An arginine on a β-strand is the landmark of this site, offering a binder a positive charge, a long stem to pack against and a backbone available for hydrogen bonding. It belongs to an Rrf2 family transcriptional regulator from an unclassified Spirochaetota bacterium, and the sequence may cover just one domain.

Target: MSELVQISEAALLALHSMVMIAQSHGGWVSVREIAEKTSSSENHLAKVMQRLTRAGHVRSVRGPKGGFMLAADPDKISLLDIYEAIEGKVTHTSCPFKRDKCLFNFCIFYGLIGKTTDDLVRHLSSTTLKMMAEK

Starting antibody Fv: VH: QVQLQQSGAELVRPGTSVKVSCKASGYTFSKQPVQWIKQRPGQGLEWIGVISYDGELIDYNANFKGKATLTADKSSSIVYMQLSSLTSDDSAVYFCARYNPYSPTALSYWGQGTTLTVSS VL: DVVMTQTPLSLPVSLGDQASISCSSSQSLTGGGGYTFLHWYLQKPGQSPKLLIYKGSDRYSGVPDRFSGSGSGTYFTLKISRVEAEDLGVYFCSQDIQAPLTFGGGTKLEIK

Predicted complex (target, then binder):
Amino acid sequence: MSELVQISEAALLALHSMVMIAQSHGGWVSVREIAEKTSSSENHLAKVMQRLTRAGHVRSVRGPKGGFMLAADPDKISLLDIYEAIEGKVTHTSCPFKRDKCLFNFCIFYGLIGKTTDDLVRHLSSTTLKMMAEK
Amino acid sequence: QVQLQQSGAELVRPGTSVKVSCKASGYTFSKQPVQWIKQRPGQGLEWIGVISYDGELIDYNANFKGKATLTADKSSSIVYMQLSSLTSDDSAVYFCARYNPYSPTALSYWGQGTTLTVSS
Amino acid sequence: DVVMTQTPLSLPVSLGDQASISCSSSQSLTGGGGYTFLHWYLQKPGQSPKLLIYKGSDRYSGVPDRFSGSGSGTYFTLKISRVEAEDLGVYFCSQDIQAPLTFGGGTKLEIK
Repeated sequence: MSELVQISEAALLALHSMVMIAQSHGGWVSVREIAEKTSSSENHLAKVMQRLTRAGHVRSVRGPKGGFMLAADPDKISLLDIYEAIEGKVTHTSCPFKRDKCLFNFCIFYGLIGKTTDDLVRHLSSTTLKMMAEK
Repeated sequence: QVQLQQSGAELVRPGTSVKVSCKASGYTFSKQPVQWIKQRPGQGLEWIGVISYDGELIDYNANFKGKATLTADKSSSIVYMQLSSLTSDDSAVYFCARYNPYSPTALSYWGQGTTLTVSS
Repeated sequence: DVVMTQTPLSLPVSLGDQASISCSSSQSLTGGGGYTFLHWYLQKPGQSPKLLIYKGSDRYSGVPDRFSGSGSGTYFTLKISRVEAEDLGVYFCSQDIQAPLTFGGGTKLEIK
């Protein structure tokens, strides 16, 4: 079965891990706890979290039970910031064929690809990590 | 605003132990880390270690393993640092510090400091 | 351990002068997204350090805009465009990218 909207496993893990860390309210959360709750391997999680560290969203806390805490204000981290830390900057491409000129004087999708992308980007950019932590 | 209130100045003899406290005013979260930092007179700042209020995170600078012991009492929002086998090198001002839990960008809350004088 | 080297150790100024303080690190403090784990503090006599600049360039709440931070990677600068009497004290840079947290040796800003 295929899905029309595909979000990578790495991006989904990053989003869920960041919400978990934010729910600790300025605390740290161990790699083991995140991996258990997300049903992911610690190795895969560590790679995802390295990208989030490089983006400045988290810092590592060393010790026998290594883990992560937020490095930025959760009210200033959008879900889009987290997504783009994994996938790179989202482009507002209205044409999935990626042509400069359309073959027709109309779009076979009637502009829905662009609208759907814009709607999703708008949702992700307006939703902060703080909002998710307070649910 | 969170304030960190440290216990008062200590004048102690070499070879003894001392326990410094750091109490947070206001609400604390169990996983929040509290840092301890040493400053000898006219010298820079040296990180001692970190403890969370639930005691699950504890880590030390290698230079302070065996010298400092960190403990926490989550119910009272207090963390403690015990220094053992005191020598004149332990004479310093000791700070507790932590991140703002709602804006954890840098250590923004610092206690007023506890002056320790070790003299014979 | 990340070694922080701060210069100068002493910076005599006249009120109204510009002042510039440098801090270097033994490894990069800048992440891939341009985030910087480098912070600046001012410590006045008998007081605890107070945060001035975080993430290399962001002013903390209540810090005047005459303070500016810049730099990336391993080299960072704090500038004061017009020194006032309240700016006197010891300035420290710090990193929190990894434990142990480490600090520069300090720069004493004092009147000539």

All structures and outcomes here are predictions, with no measured affinities behind them. HC and LC mark the antibody's heavy and light chains, each numbered sequentially. The arginine is target Arg59, initially contacted by HC Tyr99, Pro104 and Thr105 and by LC Asp96. Each candidate is compared with the parent sequence, meaning the best design so far.

The first candidate combines LC Gly31 to Asp, Gly32 to Tyr and Asp96 to Asn, and is predicted to bind more weakly. In the parent, LC Gly31 grazes target Arg54, LC Gly32 shares a backbone hydrogen bond with it, and LC Asp96 forms a salt bridge with target Arg59. Asn removes that negative charge, and replacing two glycines may restrict CDR-L1. The candidate has no reliable pose, so these remain guesses.

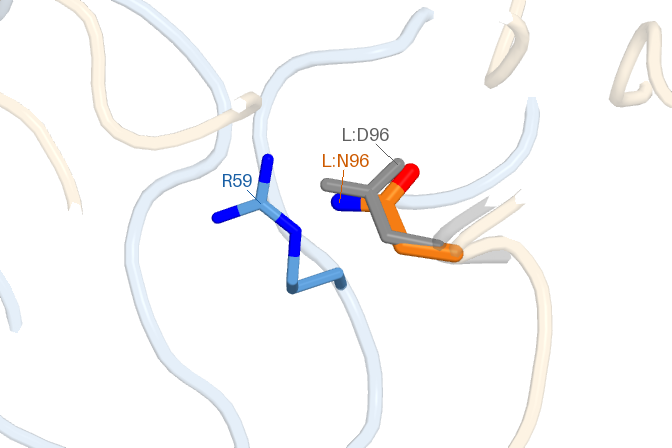
LC Asp96 to Asn beside target Arg59, overlaid on the parent's pose, with the old side chain gray, the new one orange and the target blue. Here and below, any dashes link polar atoms that lie close in one sampled model; a bond that most other predictions lack is treated as absent in the text.

HC Lys31 to Met, HC Ser103 to Lys and LC Gly32 to Trp together are inferior by the score. HC Lys31 packs against target Gly27 and Trp28, bonds to the Trp28 backbone and pairs with target Glu33. Met cannot supply that salt bridge. HC Ser103 only brushes target Asp73, while Trp adds considerable bulk near target Arg54. With no dependable pose, the blame cannot be divided.

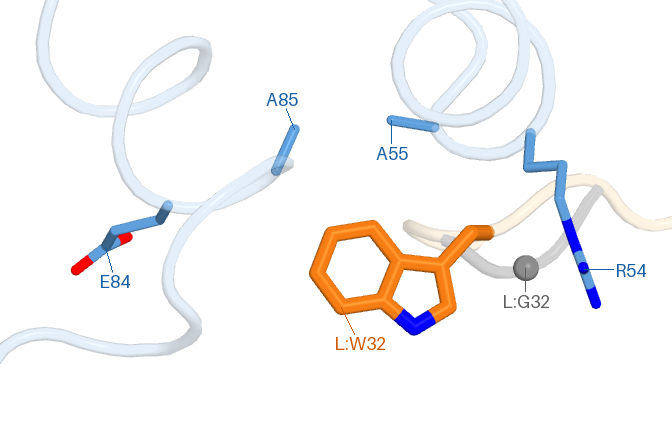
LC Gly32 to Trp, with target Arg54, Ala55, Glu84 and Ala85.

Replacing HC Tyr99 with Lys and HC Tyr102 with Met is predicted to diminish binding. In CDR-H3, Tyr99 rests against target Arg59 and Met69, whereas Tyr102 just reaches target Asp73 and Pro74. Exchanging an aromatic ring for a positive charge beside an arginine is a plausible problem, though the model gives no convincing placement to check.

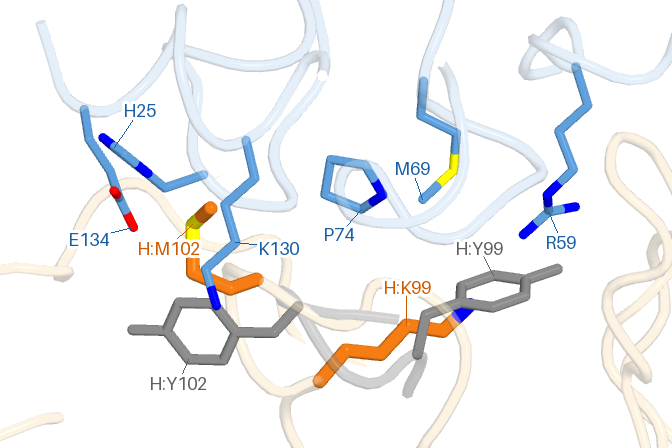
HC Tyr99 to Lys and Tyr102 to Met, with target His25, Arg59, Met69, Pro74 and Lys130.

A candidate with HC Lys31 to Asp, HC Gln32 to Trp and LC Phe37 to Val is predicted to bind worse. Asp puts a negative charge where Lys paired with target Glu33. Trp may crowd the target's His25 to Gly27 loop, which Gln only skims, and Val probably cannot match Phe's reach to target Gly56 and Ala71. The pose is too uncertain to separate these possibilities.

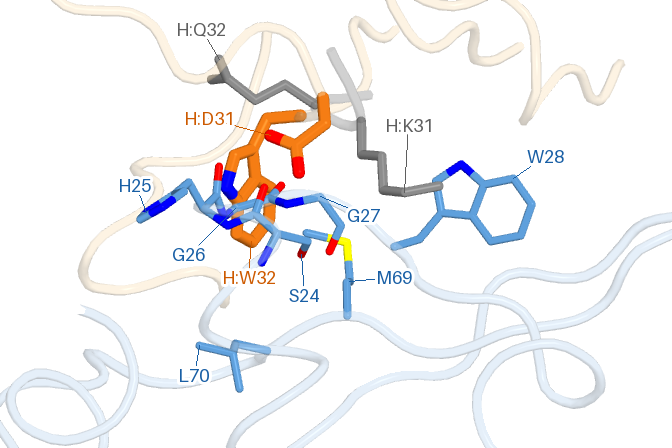
HC Lys31 to Asp and Gln32 to Trp, overlaid on the parent's pose near target Ser24 through Trp28.

With HC Phe29 to Asn, Tyr102 to Val and Thr105 to Tyr, the antibody is predicted to bind more weakly. The Phe ring that lies against target His25 is gone, as is the light touch of HC Tyr102. HC Thr105 bonds to target Arg59 through its backbone and packs against target Ala72, where Tyr may be too large. No trustworthy pose emerges.

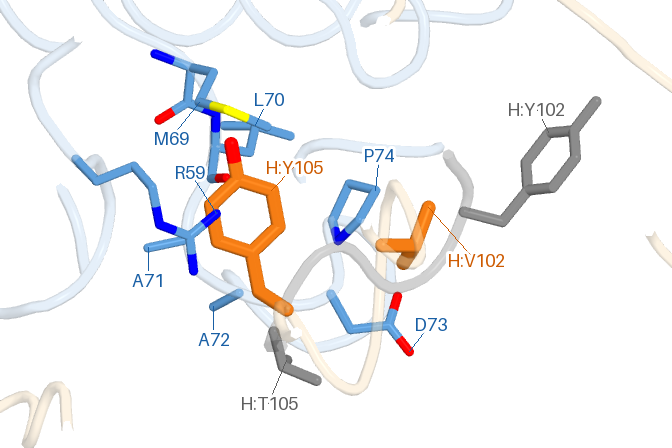
HC Thr105 to Tyr and Tyr102 to Val, overlaid on the parent's pose near target Arg59 and Met69 through Pro74.

Pairing HC Ser52 to His with LC Tyr35 to Phe gives a candidate that is inferior by the score. HC Ser52 has no consistent target contact, and Phe keeps the ring that LC Tyr35 sets against target Gly56 and His57. These contacts do not explain the outcome, and the candidate's own pose is unreliable.

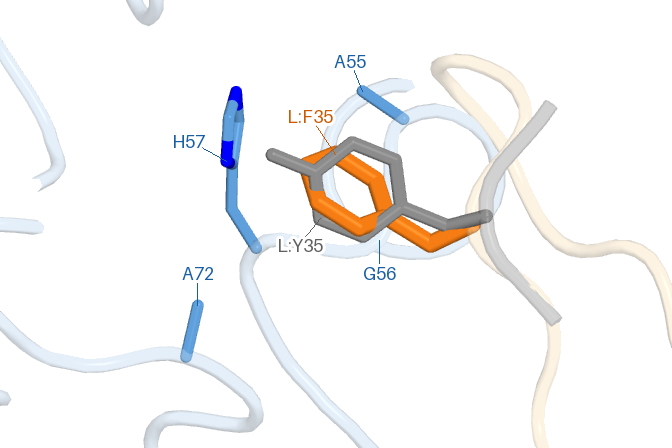
LC Tyr35 to Phe, overlaid on the parent's pose near target Ala55, Gly56, His57 and Ala72.

LC Asp96 to Tyr, on its own, is predicted to bind worse. This CDR-L3 replacement gives up the salt bridge with target Arg59 and introduces a large ring. Without a credible pose, the effects of charge and size cannot be told apart. The starting design remains the parent.

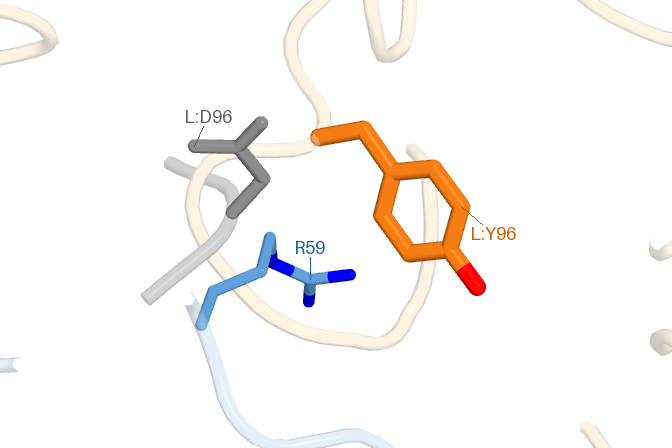
LC Asp96 to Tyr beside target Arg59.

LC Gly33 to Asn is predicted to boost binding greatly. Gly only grazes target Arg54 and Ala55, where a helix ends. Asn makes a backbone-to-backbone hydrogen bond with target Ala55, bonds to the backbone of target Ala55 and Gly56, and packs along both and His57. A short amide suits exposed backbone groups, which likely explains a gain that comes despite losing the salt bridge from HC Glu56 to target Lys65. This becomes the parent sequence.

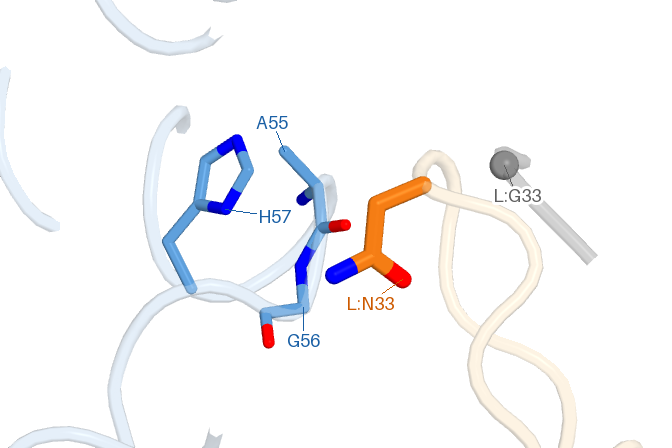
LC Gly33 to Asn near target Ala55, Gly56 and His57, with the old binder overlaid on the new pose.

The combination of HC Tyr102 to Asp, LC Gly31 to Ile and LC Tyr35 to Ser is predicted to bind more tightly. HC Asp102 trades faint contacts with target His25 and Pro74 for a salt bridge with target Lys130. LC Ile31 remains peripheral, and LC Ser35 gives up Tyr's packing against target Ala72.

The pose also shifts. HC Lys31 reaches target Ser24, HC Gln32 bonds to the target His25 backbone, and HC Asp59 leaves target Val61 to pair with Arg62. HC Tyr99 loses its packing with target Arg59, and HC Ser103 its bond to target Asp73. The new charge pairs may help, but no single replacement can claim the gain. All three carry forward.

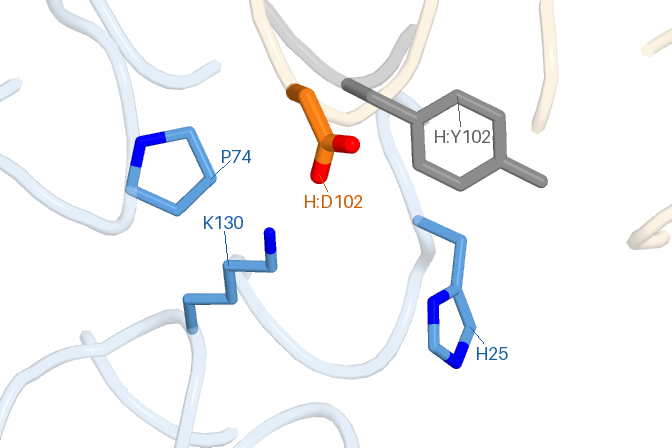
HC Tyr102 to Asp, with target His25, Pro74 and Lys130.

HC Pro33 to Thr together with LC Lys55 to Ile is superior by the score. The contacts do not show why. HC Pro33 packs against target Met69, while Thr only brushes target Trp28, and Ile loses the hydrogen bond from LC Lys55 to the target Ala71 backbone. HC Lys31 also loses contact with target Gly27, and HC Asp59 its salt bridge with target Arg62. Both replacements join the parent sequence.

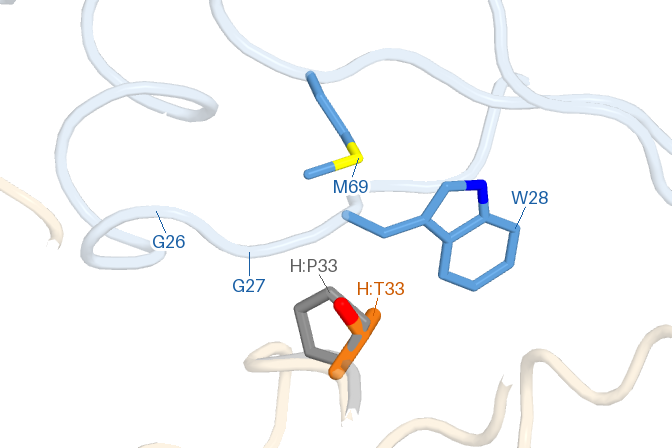
HC Pro33 to Thr, with target Gly26, Gly27, Trp28 and Met69.

Changing HC Thr33 back to Pro is predicted to diminish binding, so Thr earns its place in this background and stays. Both residues touch the target loop around Trp28 only lightly, but with Pro, LC Asn33 loses a backbone hydrogen bond to target Arg54. Proline's constrained backbone may subtly alter how the antibody sits.

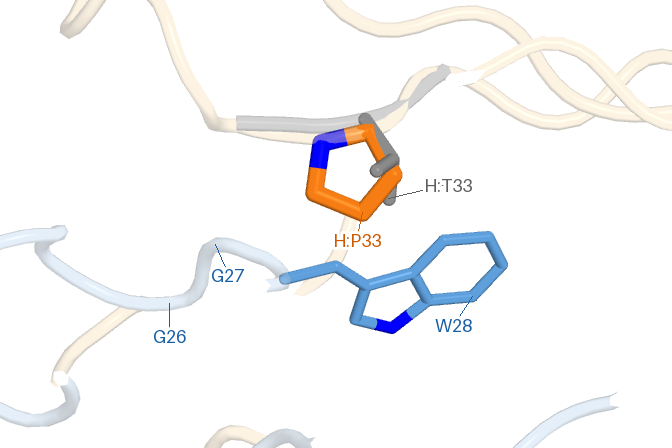
HC Thr33 to Pro, with target Gly26, Gly27 and Trp28.

A candidate carrying HC Ser103 to Asn, LC Asn33 to Met and LC Asp96 to Glu is predicted to bind far more weakly. HC Asn103 packs more closely against target Asp73, but LC Met33 loses the backbone bond to target Arg54 and finds no stable contact. LC Glu96 keeps a backbone hydrogen bond to target Arg59 yet, although still acidic, loses the salt bridge. Some packing appears elsewhere, while the HC Asp102 pairing with target Lys130 and the LC Tyr54 bond to target Asp73 disappear. Given the earlier gain from LC Asn33, its removal is the leading suspect, though it is not isolated here.

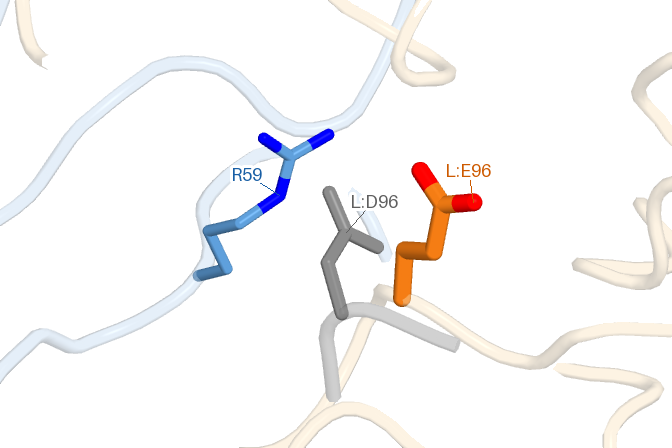
LC Asp96 to Glu beside target Arg59.

With LC Asp96 to His alone, the antibody is predicted to bind better. His retains the backbone hydrogen bond to target Arg59 without the salt bridge, so that charge pair appears dispensable here. HC Lys31 regains target Gly27 and HC Asp59 again pairs with target Arg62, while HC Thr105 slips off target Ala72. His may simply fit better than Asp or the bulkier Tyr, although Tyr was tried in a different parent. LC His96 is carried forward.

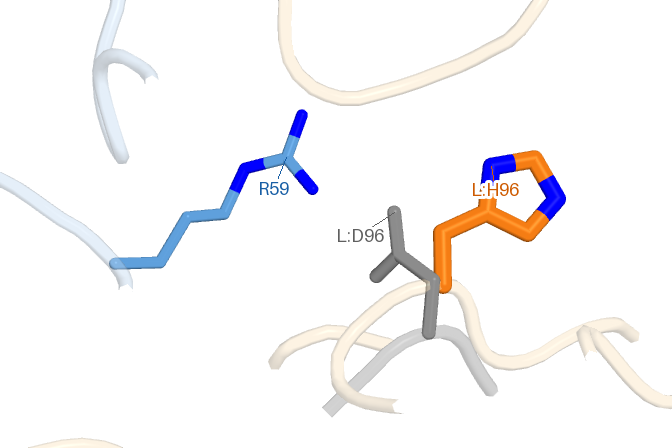
LC Asp96 to His beside target Arg59.

LC Ile55 to Leu leaves predicted binding about the same. Ile grazes target Ala71, and Leu grazes Ala71 and Ala72. Two similar hydrophobic side chains at the rim seem interchangeable, and the parent keeps Ile.

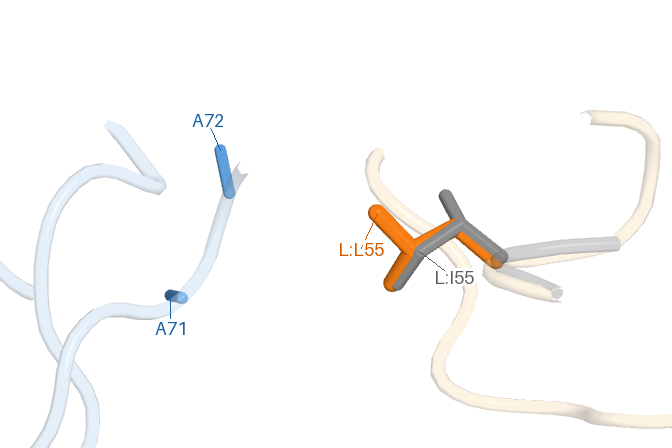
LC Ile55 to Leu, with target Ala71 and Ala72.

HC Pro101 to Asp is far inferior by the score. Asp still packs against target His25 and even adds a hydrogen bond to it. Other contacts reshuffle, with LC Asn33 exchanging packing on target Ala55 for a backbone bond and LC Ala99 leaving target Arg62. None of this clearly explains so large a drop. Pro may hold CDR-H3 in shape, or a second acid beside HC Asp102 may be costly. Pro stays.

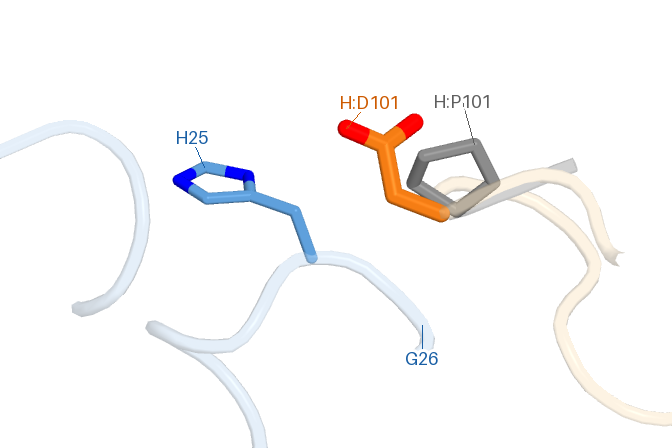
HC Pro101 to Asp, with target His25 and Gly26.

LC Gly32 to Asp is predicted to bind about as well as the parent. Gly skims target Thr53 and Arg54, and Asp skims Arg54 without forming a salt bridge, while LC Phe37 loses its packing against target Arg59. A nearby opposite charge seems to offer little unless the geometry lets it pair. The parent is unchanged.

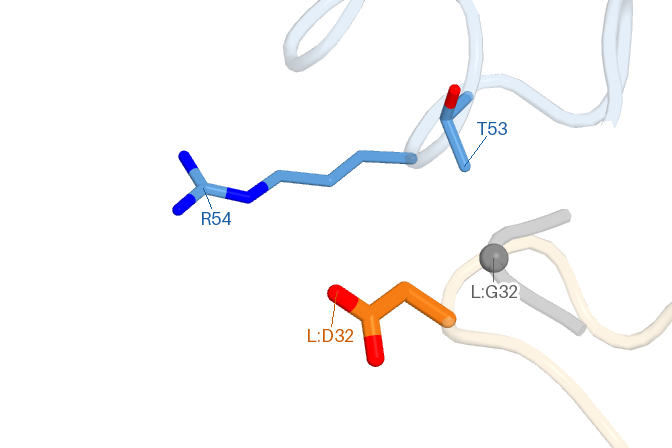
LC Gly32 to Asp, with target Thr53 and Arg54.

The best design overall is the parent established by LC Asp96 to His. It carries HC Thr33 and Asp102 with LC Ile31, Asn33, Ser35, Ile55 and His96. It is predicted to bind far more tightly than the start, with a confidently modelled interface.

Final sequence: VH: QVQLQQSGAELVRPGTSVKVSCKASGYTFSKQTVQWIKQRPGQGLEWIGVISYDGELIDYNANFKGKATLTADKSSSIVYMQLSSLTSDDSAVYFCARYNPDSPTALSYWGQGTTLTVSS VL: DVVMTQTPLSLPVSLGDQASISCSSSQSLTIGNGSTFLHWYLQKPGQSPKLLIYIGSDRYSGVPDRFSGSGSGTYFTLKISRVEAEDLGVYFCSQHIQAPLTFGGGTKLEIK

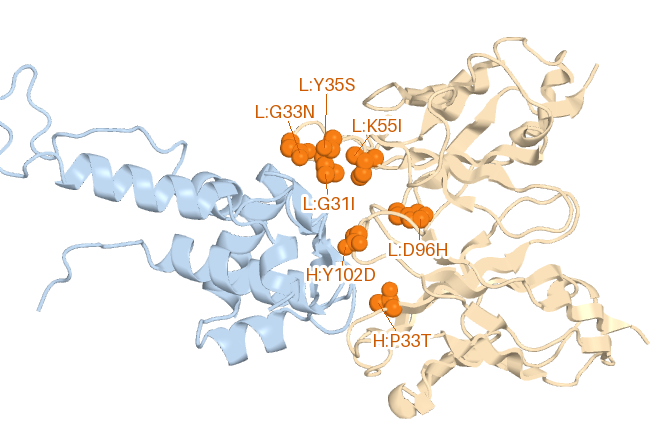
The final complex, with the target pale blue, the binder pale orange and side chains that differ from the start as orange spheres.

For this target, the predictions favor a compact amide at LC 33 against target Ala55 and Gly56, Thr over Pro at HC 33, and Pro over Asp at HC 101 beside target His25. Around target Arg59, they favor His at LC 96, whose backbone bonds to the arginine, as does that of HC Pro104. Aromatic packing comes from HC Phe29 on target His25, HC Tyr99 on target Met69 and LC Phe37 on target Arg59 and Ala71. The modelled charge pairs call for Lys at HC 31 facing target Glu33, and Asp at HC 59, HC 102 and LC 58 facing target Arg62, Lys130 and Lys76, respectively, although none is tested alone.

The predictions argue against Tyr at LC 96 and, less directly, against Met at LC 33, large rings at LC 32 and removing the charge of HC Lys31. They also discourage choosing a replacement just because it adds a hydrogen bond or puts an acid near an arginine.